# Mutating a minibinder against a GIY-YIG domain protein

The target is a GIY-YIG domain-containing protein from Planctomycetota.

Target sequence: MGFSVKKGIYCLIIKLSQEREIPIGKLGTFHFPAGFYVYVGSAQNSLRLRIERHLRQTKNNRWHIDYLLDYGQIITVYSYAKDKSLECVLGHKIASLPKAIFPIKGFGSSDCSCITHLYFFPDNPSGALASFKGKFALLECRHYNTNGEDERYSK

Starting binder sequence: MVVDVRSRAEMERVLRRLYRELRRDPDAESIQVWIELLDPRTGRRKYAIGAFVTKEGVRLTPAFRRSSDARRDDPARSNPNWVEELPVD

A model of the two together, with the target as the first chain:
């Protein structure tokens, strides 16, 4: 018997290829420009299962991120072996990146001072996120194709 | 932090005050501020702005527009590249 799951926090980089009007649960319907979105989340039971759920195309929408993922594609996932208490600290670090926009108050859930768990960038911020150091040393970085398949295993 | 203001001048005063408070606190690194600018005649929200307050300064960013009933939003106001540095001297 083995336990392969880890707790932690993560970032999804989501590409939206064209602008769209997207209803986001009870927050309302928003105009989303084309570009790159970074979502910060945490998993208390399993990072792998949580990320697999985000990659799944057929699911019942329960979280704000699920509505965006109906139209956007996860292209990169960064995982951090850090306690949930650092989720908001990671969000503030992402907000400090050049050209970061936090466009929608209340997107996602938070026990901290963050206004939002969703950030927008006009250009792919993956290089900047990969360069984080210190307390945000990466557990794992994975890239995905347009079918949601890990690029290490794609044909 | 969420703040309602009735003018740009009021917004700037609030953000400059927060900047000064942040600079005096050695343990604080940044504050995320959501600004709702209200029409002084009706009290309704005209638009919203995201503000990021750091020890280096204050950066203003656009909020996405809601498409509640007003689908005639100005496309220039939804420009995701609009970013402004607020002078804090």
């Amino acid at each position: 018997m083995g336990f392969s799951v880890k707790k932690g926090i993560y970032c999804l980089i989501i590409k939206l290829s064209q602008e769209r009007e997207i209803p986001i649960g009870k927050l309302g319907t928003f105009h989303f420009p084309a570009g790159f979105y970074v979502y910060v989340g945490s998993a208390q039971n399993s990072l792998r299962l949580r990320i697999e759920r985000h990659l799944r195309q057929t699911k019942n929408n329960r979280w704000h991120i699920d509505y965006l993922l109906d139209y956007g594609q996860i292209i990169t996932v960064y995982s951090y072996a850090k306690d949930k208490s650092l989720e908001c600290v990671l969000g503030h670090k992402i907000a400090s990146l050049p050209k970061a926009i936090f466009p929608i108050k209340g997107f996602g859930s938070s026990d901290c001072s963050c206004i939002t768990h969703l950030y927008f960038f006009p250009d792919n911020p993956s290089g900047a996120l990969a360069s984080f150091k210190g307390k945000f040393a990466l557990l794992e970085c994975r890239h995905y194709n347009t079918n949601g398949e890990d690029e290490r295993y794609s044909k | 932090m969420v703040v309602d203001v009735r003018s740009r001048a009021e917004m700037e005063r609030v953000l400059r005050r927060l900047y000064r408070e942040l600079r005096r606190d050695p343990d604080a690194e940044s504050i995320q501020v959501w600004i709702e600018l209200l029409d002084p005649r009706t009290g309704r929200r005209k638009y919203a702005i995201g503000a990021f307050v750091t020890k280096e300064g204050v950066r203003l960013t656009p909020a996405f527009r809601r498409s509640s009933d007003a689908r005639r939003d100005d496309p220039a106001r939804s420009n995701p590249n609009w970013v402004e540095e607020l002078p804090v001297d």

Every structure and outcome here comes from computation, not laboratory measurement.

## Candidate 1

Gln32→Thr, in the binder's second strand, is predicted to weaken binding relative to the starting design, which remains the reference. Glutamine lies against target His92 and hydrogen-bonds to Tyr119 and the Ile115 backbone. Threonine, probably too short to reach them, meets only target Phe102.

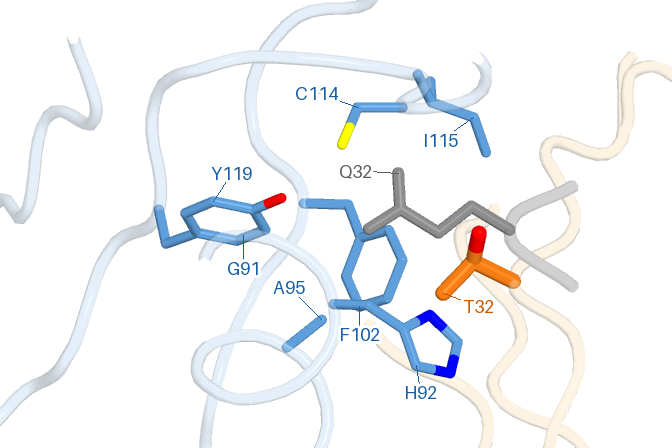
Gln32→Thr near target His92, Phe102, Ile115 and Tyr119, with the old side chain gray, the new one orange and target residues blue. Throughout, dashed lines are the polar contacts of just the one model drawn; some don't hold up in repeat predictions, and the text doesn't count them.

## Candidate 2

Phe52→Val, in the third strand, is expected to give a weaker binder and is dropped. The ring covers target Phe102 and the helical residues Ala95 and Ser96. Valine retains only Phe102, suggesting that reaching the helix matters.

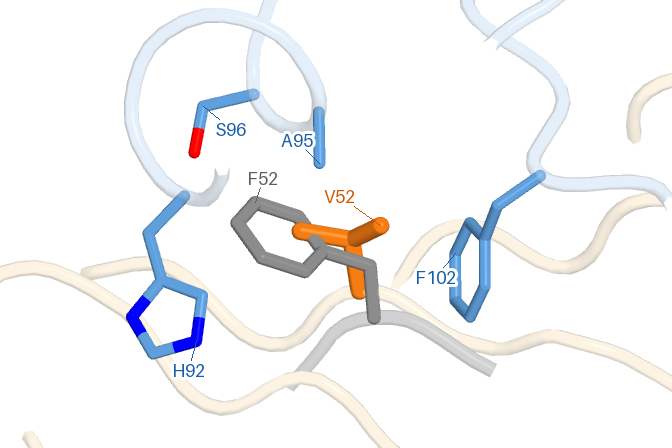
Phe52→Val beside target Ala95, Ser96 and Phe102.

## Candidate 3

Phe52→Leu is predicted to be tolerated, with no clear gain, so the reference stays. Leucine reaches target Ala95, Ser96 and Phe102 just as phenylalanine does. A sufficiently long nonpolar side chain apparently serves without being aromatic.

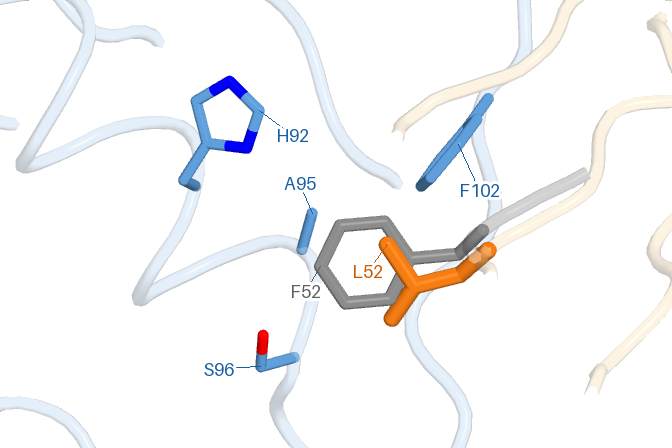
Phe52→Leu with target Ala95, Ser96 and Phe102.

## Candidate 4

Ala51→Phe/Ala63→Leu/Arg66→Val is predicted to be severely damaging and is discarded. In the reference, strand residue Ala51 grazes target Phe102, while loop residues Ala63 and Arg66 respectively brush target Pro103 and rest on Phe30. The mutant cannot be placed reliably on the target, so its contacts offer no explanation, and no single mutation can be blamed.

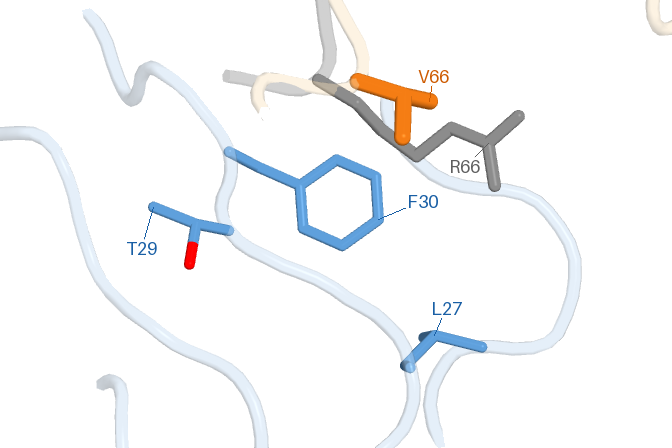
Arg66→Val with target Leu27, Thr29 and Phe30.

## Candidate 5

Phe64→Arg, in a binder loop, is predicted to weaken binding sharply and is set aside. Phenylalanine nestles among target Phe30, Phe32, Pro33, Tyr37, Pro103, Ile104 and Phe120, with a backbone-to-backbone hydrogen bond to Pro103. Arginine loses that bond and merely skims the surface, probably because its charge suits this hydrophobic pocket poorly.

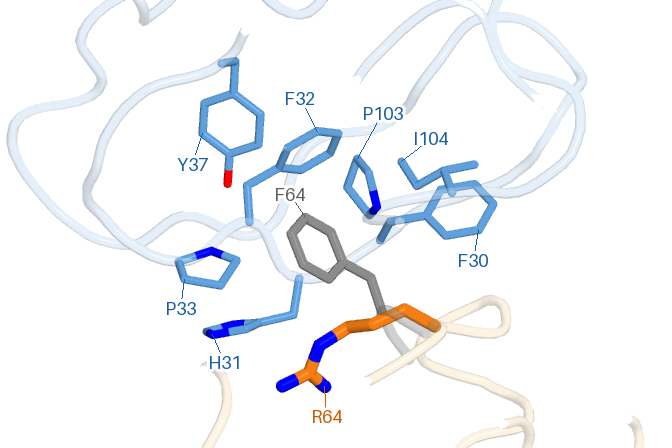
Phe64→Arg among target Phe32, Pro33, Tyr37, Pro103 and Ile104.

## Candidate 6

Pro80→Gln, another loop mutation, leaves predicted binding about the same and is not kept. Proline's packing against target Pro33 gives way to a hydrogen bond with the target's His31 backbone, apparently an even trade.

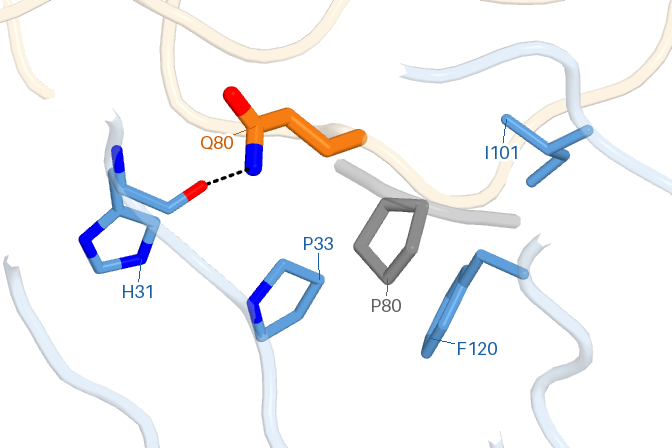
Pro80→Gln near target His31 and Pro33.

## Candidate 7

Trp34→Phe, in the second strand, is predicted to be neutral, leaving the reference unchanged. The smaller ring loses target Pro103 but holds Ile104, Lys105 and Ile115. Binder Glu36 gains a salt bridge to target Lys105, which may compensate.

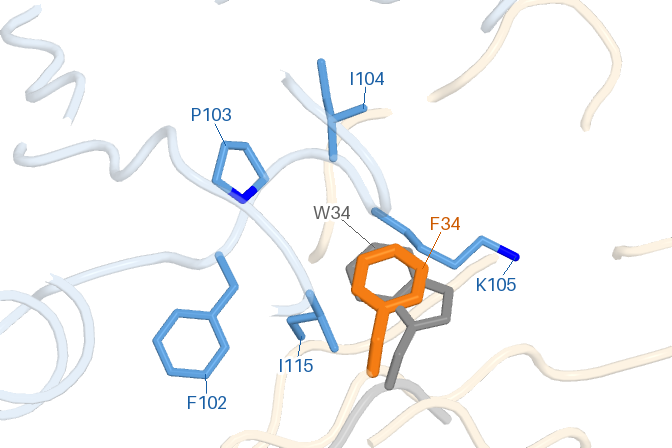
Trp34→Phe beside target Pro103, Ile104, Lys105 and Ile115.

## Candidate 8

Gln32→Met is predicted to strengthen binding and becomes the reference. Methionine gives up glutamine's hydrogen bonds but packs against target His92, Phe102, Ile115 and Tyr119. Taken with threonine's result, this suggests the site rewards a long, flexible, nonpolar side chain.

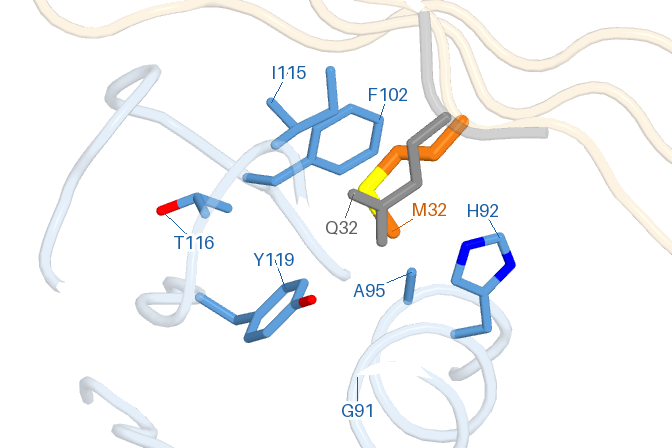
Gln32→Met among target His92, Phe102, Ile115 and Tyr119.

## Candidate 9

Ala9→Glu/Phe64→Trp/Asn81→Tyr is expected to make a stronger binder, and all three mutations enter the reference. Position 9, in the binder's helix, makes no lasting target contact before or after. Tryptophan loses target Phe30 but keeps the rest of the pocket and the Pro103 backbone bond. In its loop, Tyr81 settles on target Phe120, which asparagine only brushes. Either aromatic could help, but their contributions cannot be separated.

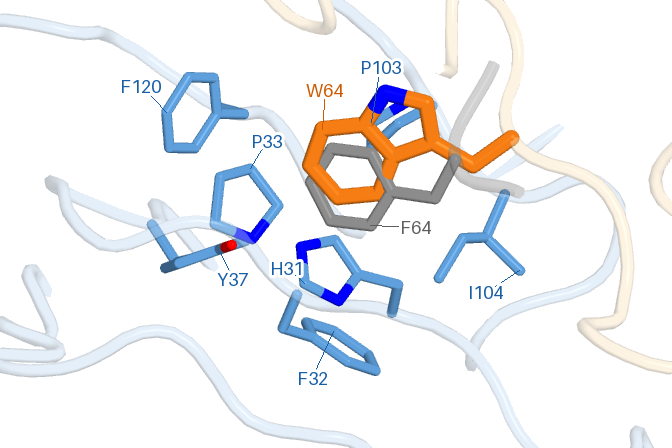
Phe64→Trp among target Phe32, Pro33, Tyr37, Pro103, Ile104 and Phe120.

## Candidate 10

Trp64→Leu is predicted to be tolerated without improving on the reference, which keeps tryptophan. Leucine loses target Tyr37 and Phe120, gains Phe30 and preserves the Pro103 backbone bond. Binder Arg65 also gains a backbone hydrogen bond with target His31, possibly offsetting the losses.

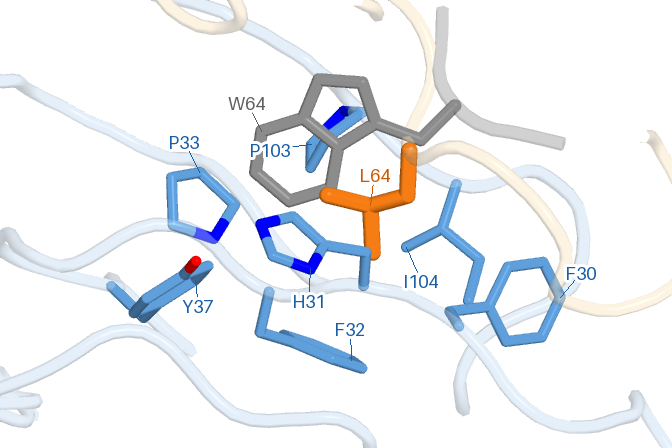
Trp64→Leu with target Phe30, Phe32, Tyr37 and Pro103.

## Candidate 11

Val2→Asp/Met32→Trp/Trp34→Gln is expected to yield a much weaker binder and is dropped. In the first strand, Asp2 forms a salt bridge with target Lys105, which valine only grazes. However, Trp32 loses target His92 and Tyr119, and Gln34 abandons Pro103, Ile104 and Ile115. The lost packing plausibly outweighs the new charge pair, though no mutation is isolated.

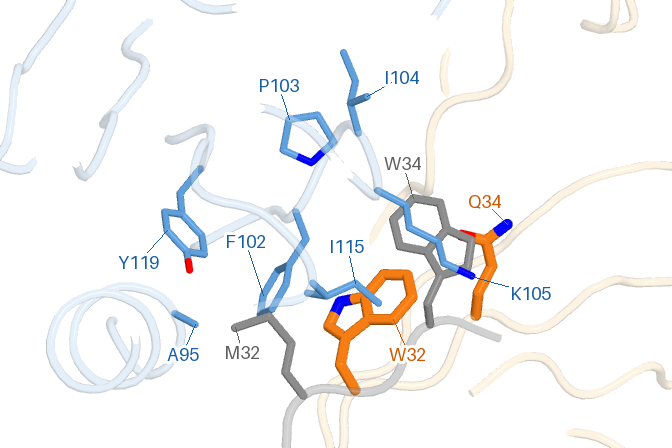
Met32→Trp/Trp34→Gln near target Phe102, Ile104, Lys105, Ile115 and Tyr119.

## Candidate 12

With Val2→Asp/Trp64→Lys/Pro80→Met, binding is predicted to weaken greatly, and the reference stands. Asp2 again pairs with target Lys105, while Met80 loses target Pro33 and finds no steady partner. Lys64 keeps target Pro103 and Ile104 but leaves the pocket's aromatic residues. This echoes arginine's result, although the other mutations may contribute.

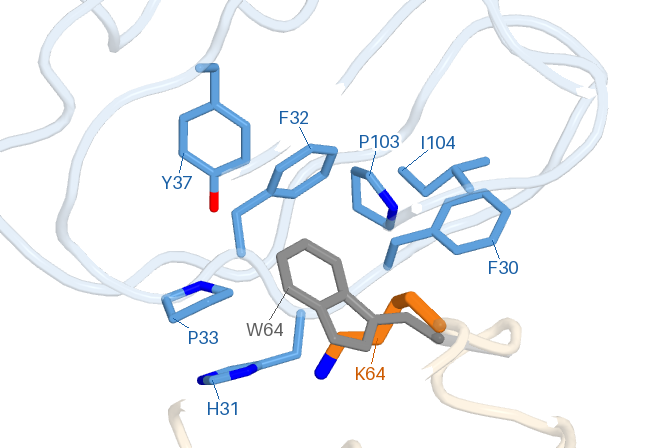
Trp64→Lys with target Phe32, Tyr37, Pro103 and Ile104.

## Candidate 13

Phe52→Gln is predicted to be damaging and is not adopted. In this reference, phenylalanine lies against target His92, Ala95 and Ser96. Glutamine keeps Ala95 and hydrogen-bonds to Ser96 but loses His92, and binder Ser30 loses its bond to that histidine. A polar contact seems a poor substitute for nonpolar coverage here.

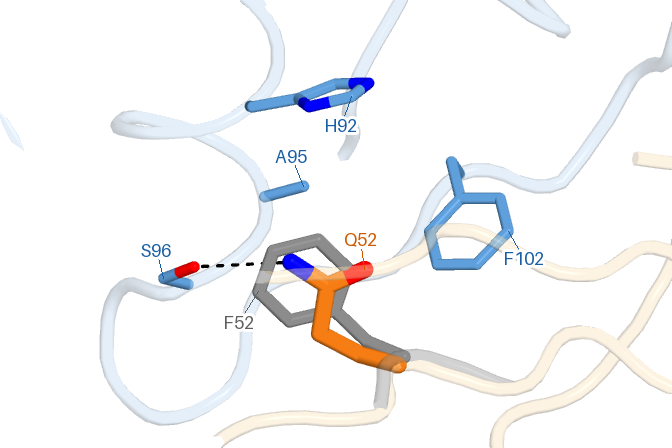
Phe52→Gln beside target His92, Ala95 and Ser96.

## Candidate 14

Gly50→Tyr, in the third strand, is predicted to weaken binding substantially and is discarded. Glycine scarcely meets target Phe102, whereas tyrosine contacts Phe102, Pro103, Lys105 and Ile115 and hydrogen-bonds to the Lys105 backbone. Meanwhile binder Trp34 loses target Pro103 and Ile104, so the added ring probably crowds a well-placed neighbor.

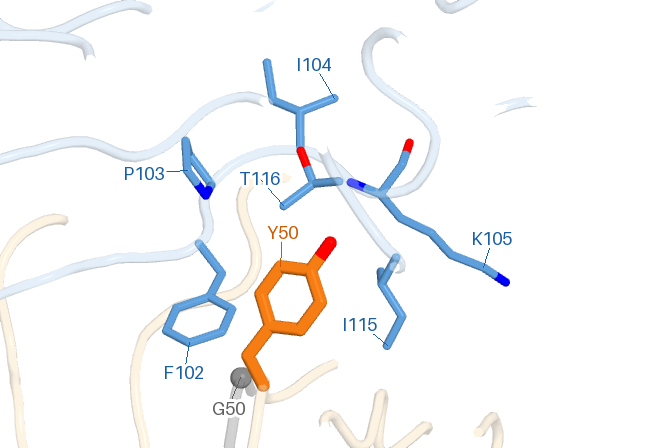
Gly50→Tyr near target Phe102, Pro103, Lys105 and Ile115.

## Candidate 15

Pro80→Leu is predicted to be advantageous and becomes the reference. Leucine keeps proline's contact with target Pro33 and adds His31, while binder Trp64 gains target Ile101. Shape may matter as well as hydrophobicity, since methionine makes no steady contact here in candidate 12.

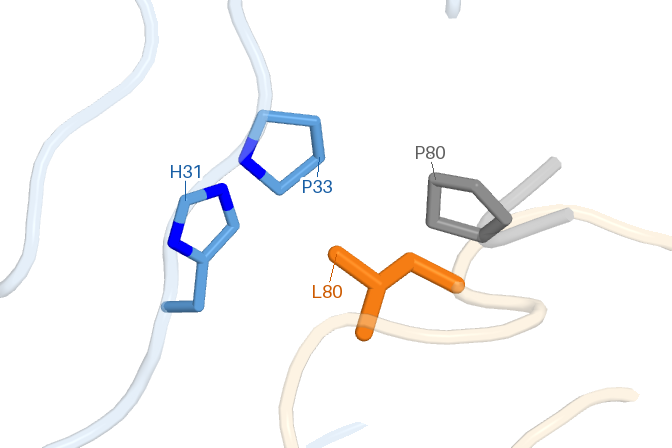
Pro80→Leu beside target His31 and Pro33.

## Candidate 16

Trp64→Leu, now made alongside Leu80, is predicted to be strongly damaging, so tryptophan stays. Leucine gains target Phe30 but loses Pro33, Tyr37, Ile101 and Phe120, and binder Leu80 slips off target His31. The same mutation is tolerated alongside Pro80, suggesting that Leu80's benefit depends on the larger side chain at position 64.

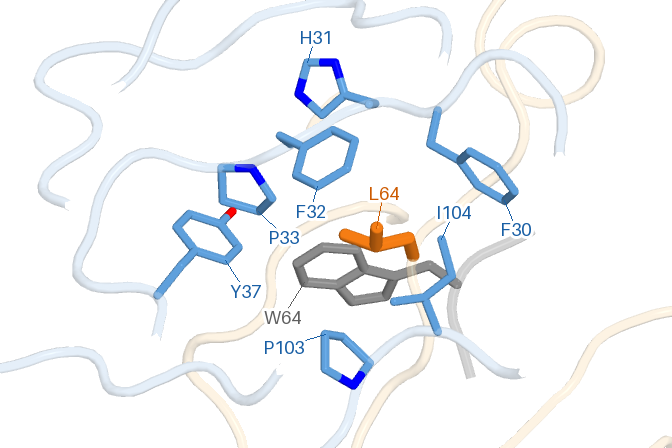
Trp64→Leu among target Phe30, Phe32, Pro33, Tyr37 and Pro103.

## The resulting design

The best design is candidate 15, carrying Ala9→Glu/Gln32→Met/Phe64→Trp/Pro80→Leu/Asn81→Tyr. It has a confidently modelled interface and is expected to bind far more strongly than the starting design.

Final sequence: MVVDVRSREEMERVLRRLYRELRRDPDAESIMVWIELLDPRTGRRKYAIGAFVTKEGVRLTPAWRRSSDARRDDPARSNLYWVEELPVD

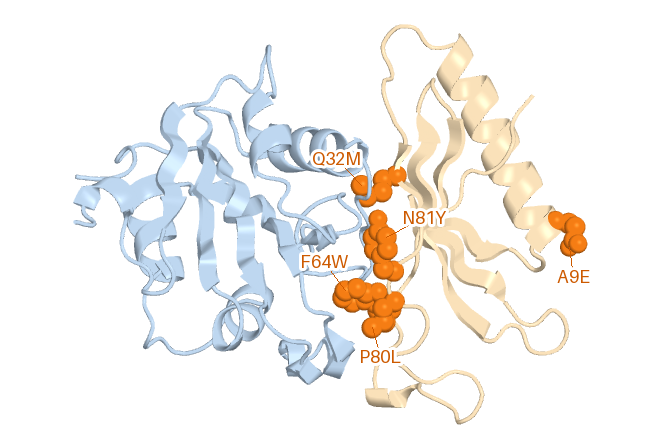
The whole final complex, with the target pale blue, the binder pale orange and side chains that differ from the start as orange spheres.

## What this target wants

The predictions favor well-fitted hydrophobic packing. At binder position 64, they favor a large aromatic in the pocket around target Phe32, Tyr37 and Ile104, with leucine tolerated only in some contexts. Leu80 suits target His31 and Pro33 nearby. Tyr81 covers target Phe120, though its own benefit is untested.

Along the binder's strands, they favor methionine at 32, between target His92 and Ile115; tryptophan or phenylalanine at 34, against target Ile104 and Lys105; and phenylalanine or leucine at 52, against the target helix.

They argue against positive charge at 64, short branched side chains at 32 and 52, glutamine at 52, and a bulky replacement for Gly50. New hydrogen bonds or salt bridges are not predicted to pay off where they displace established packing.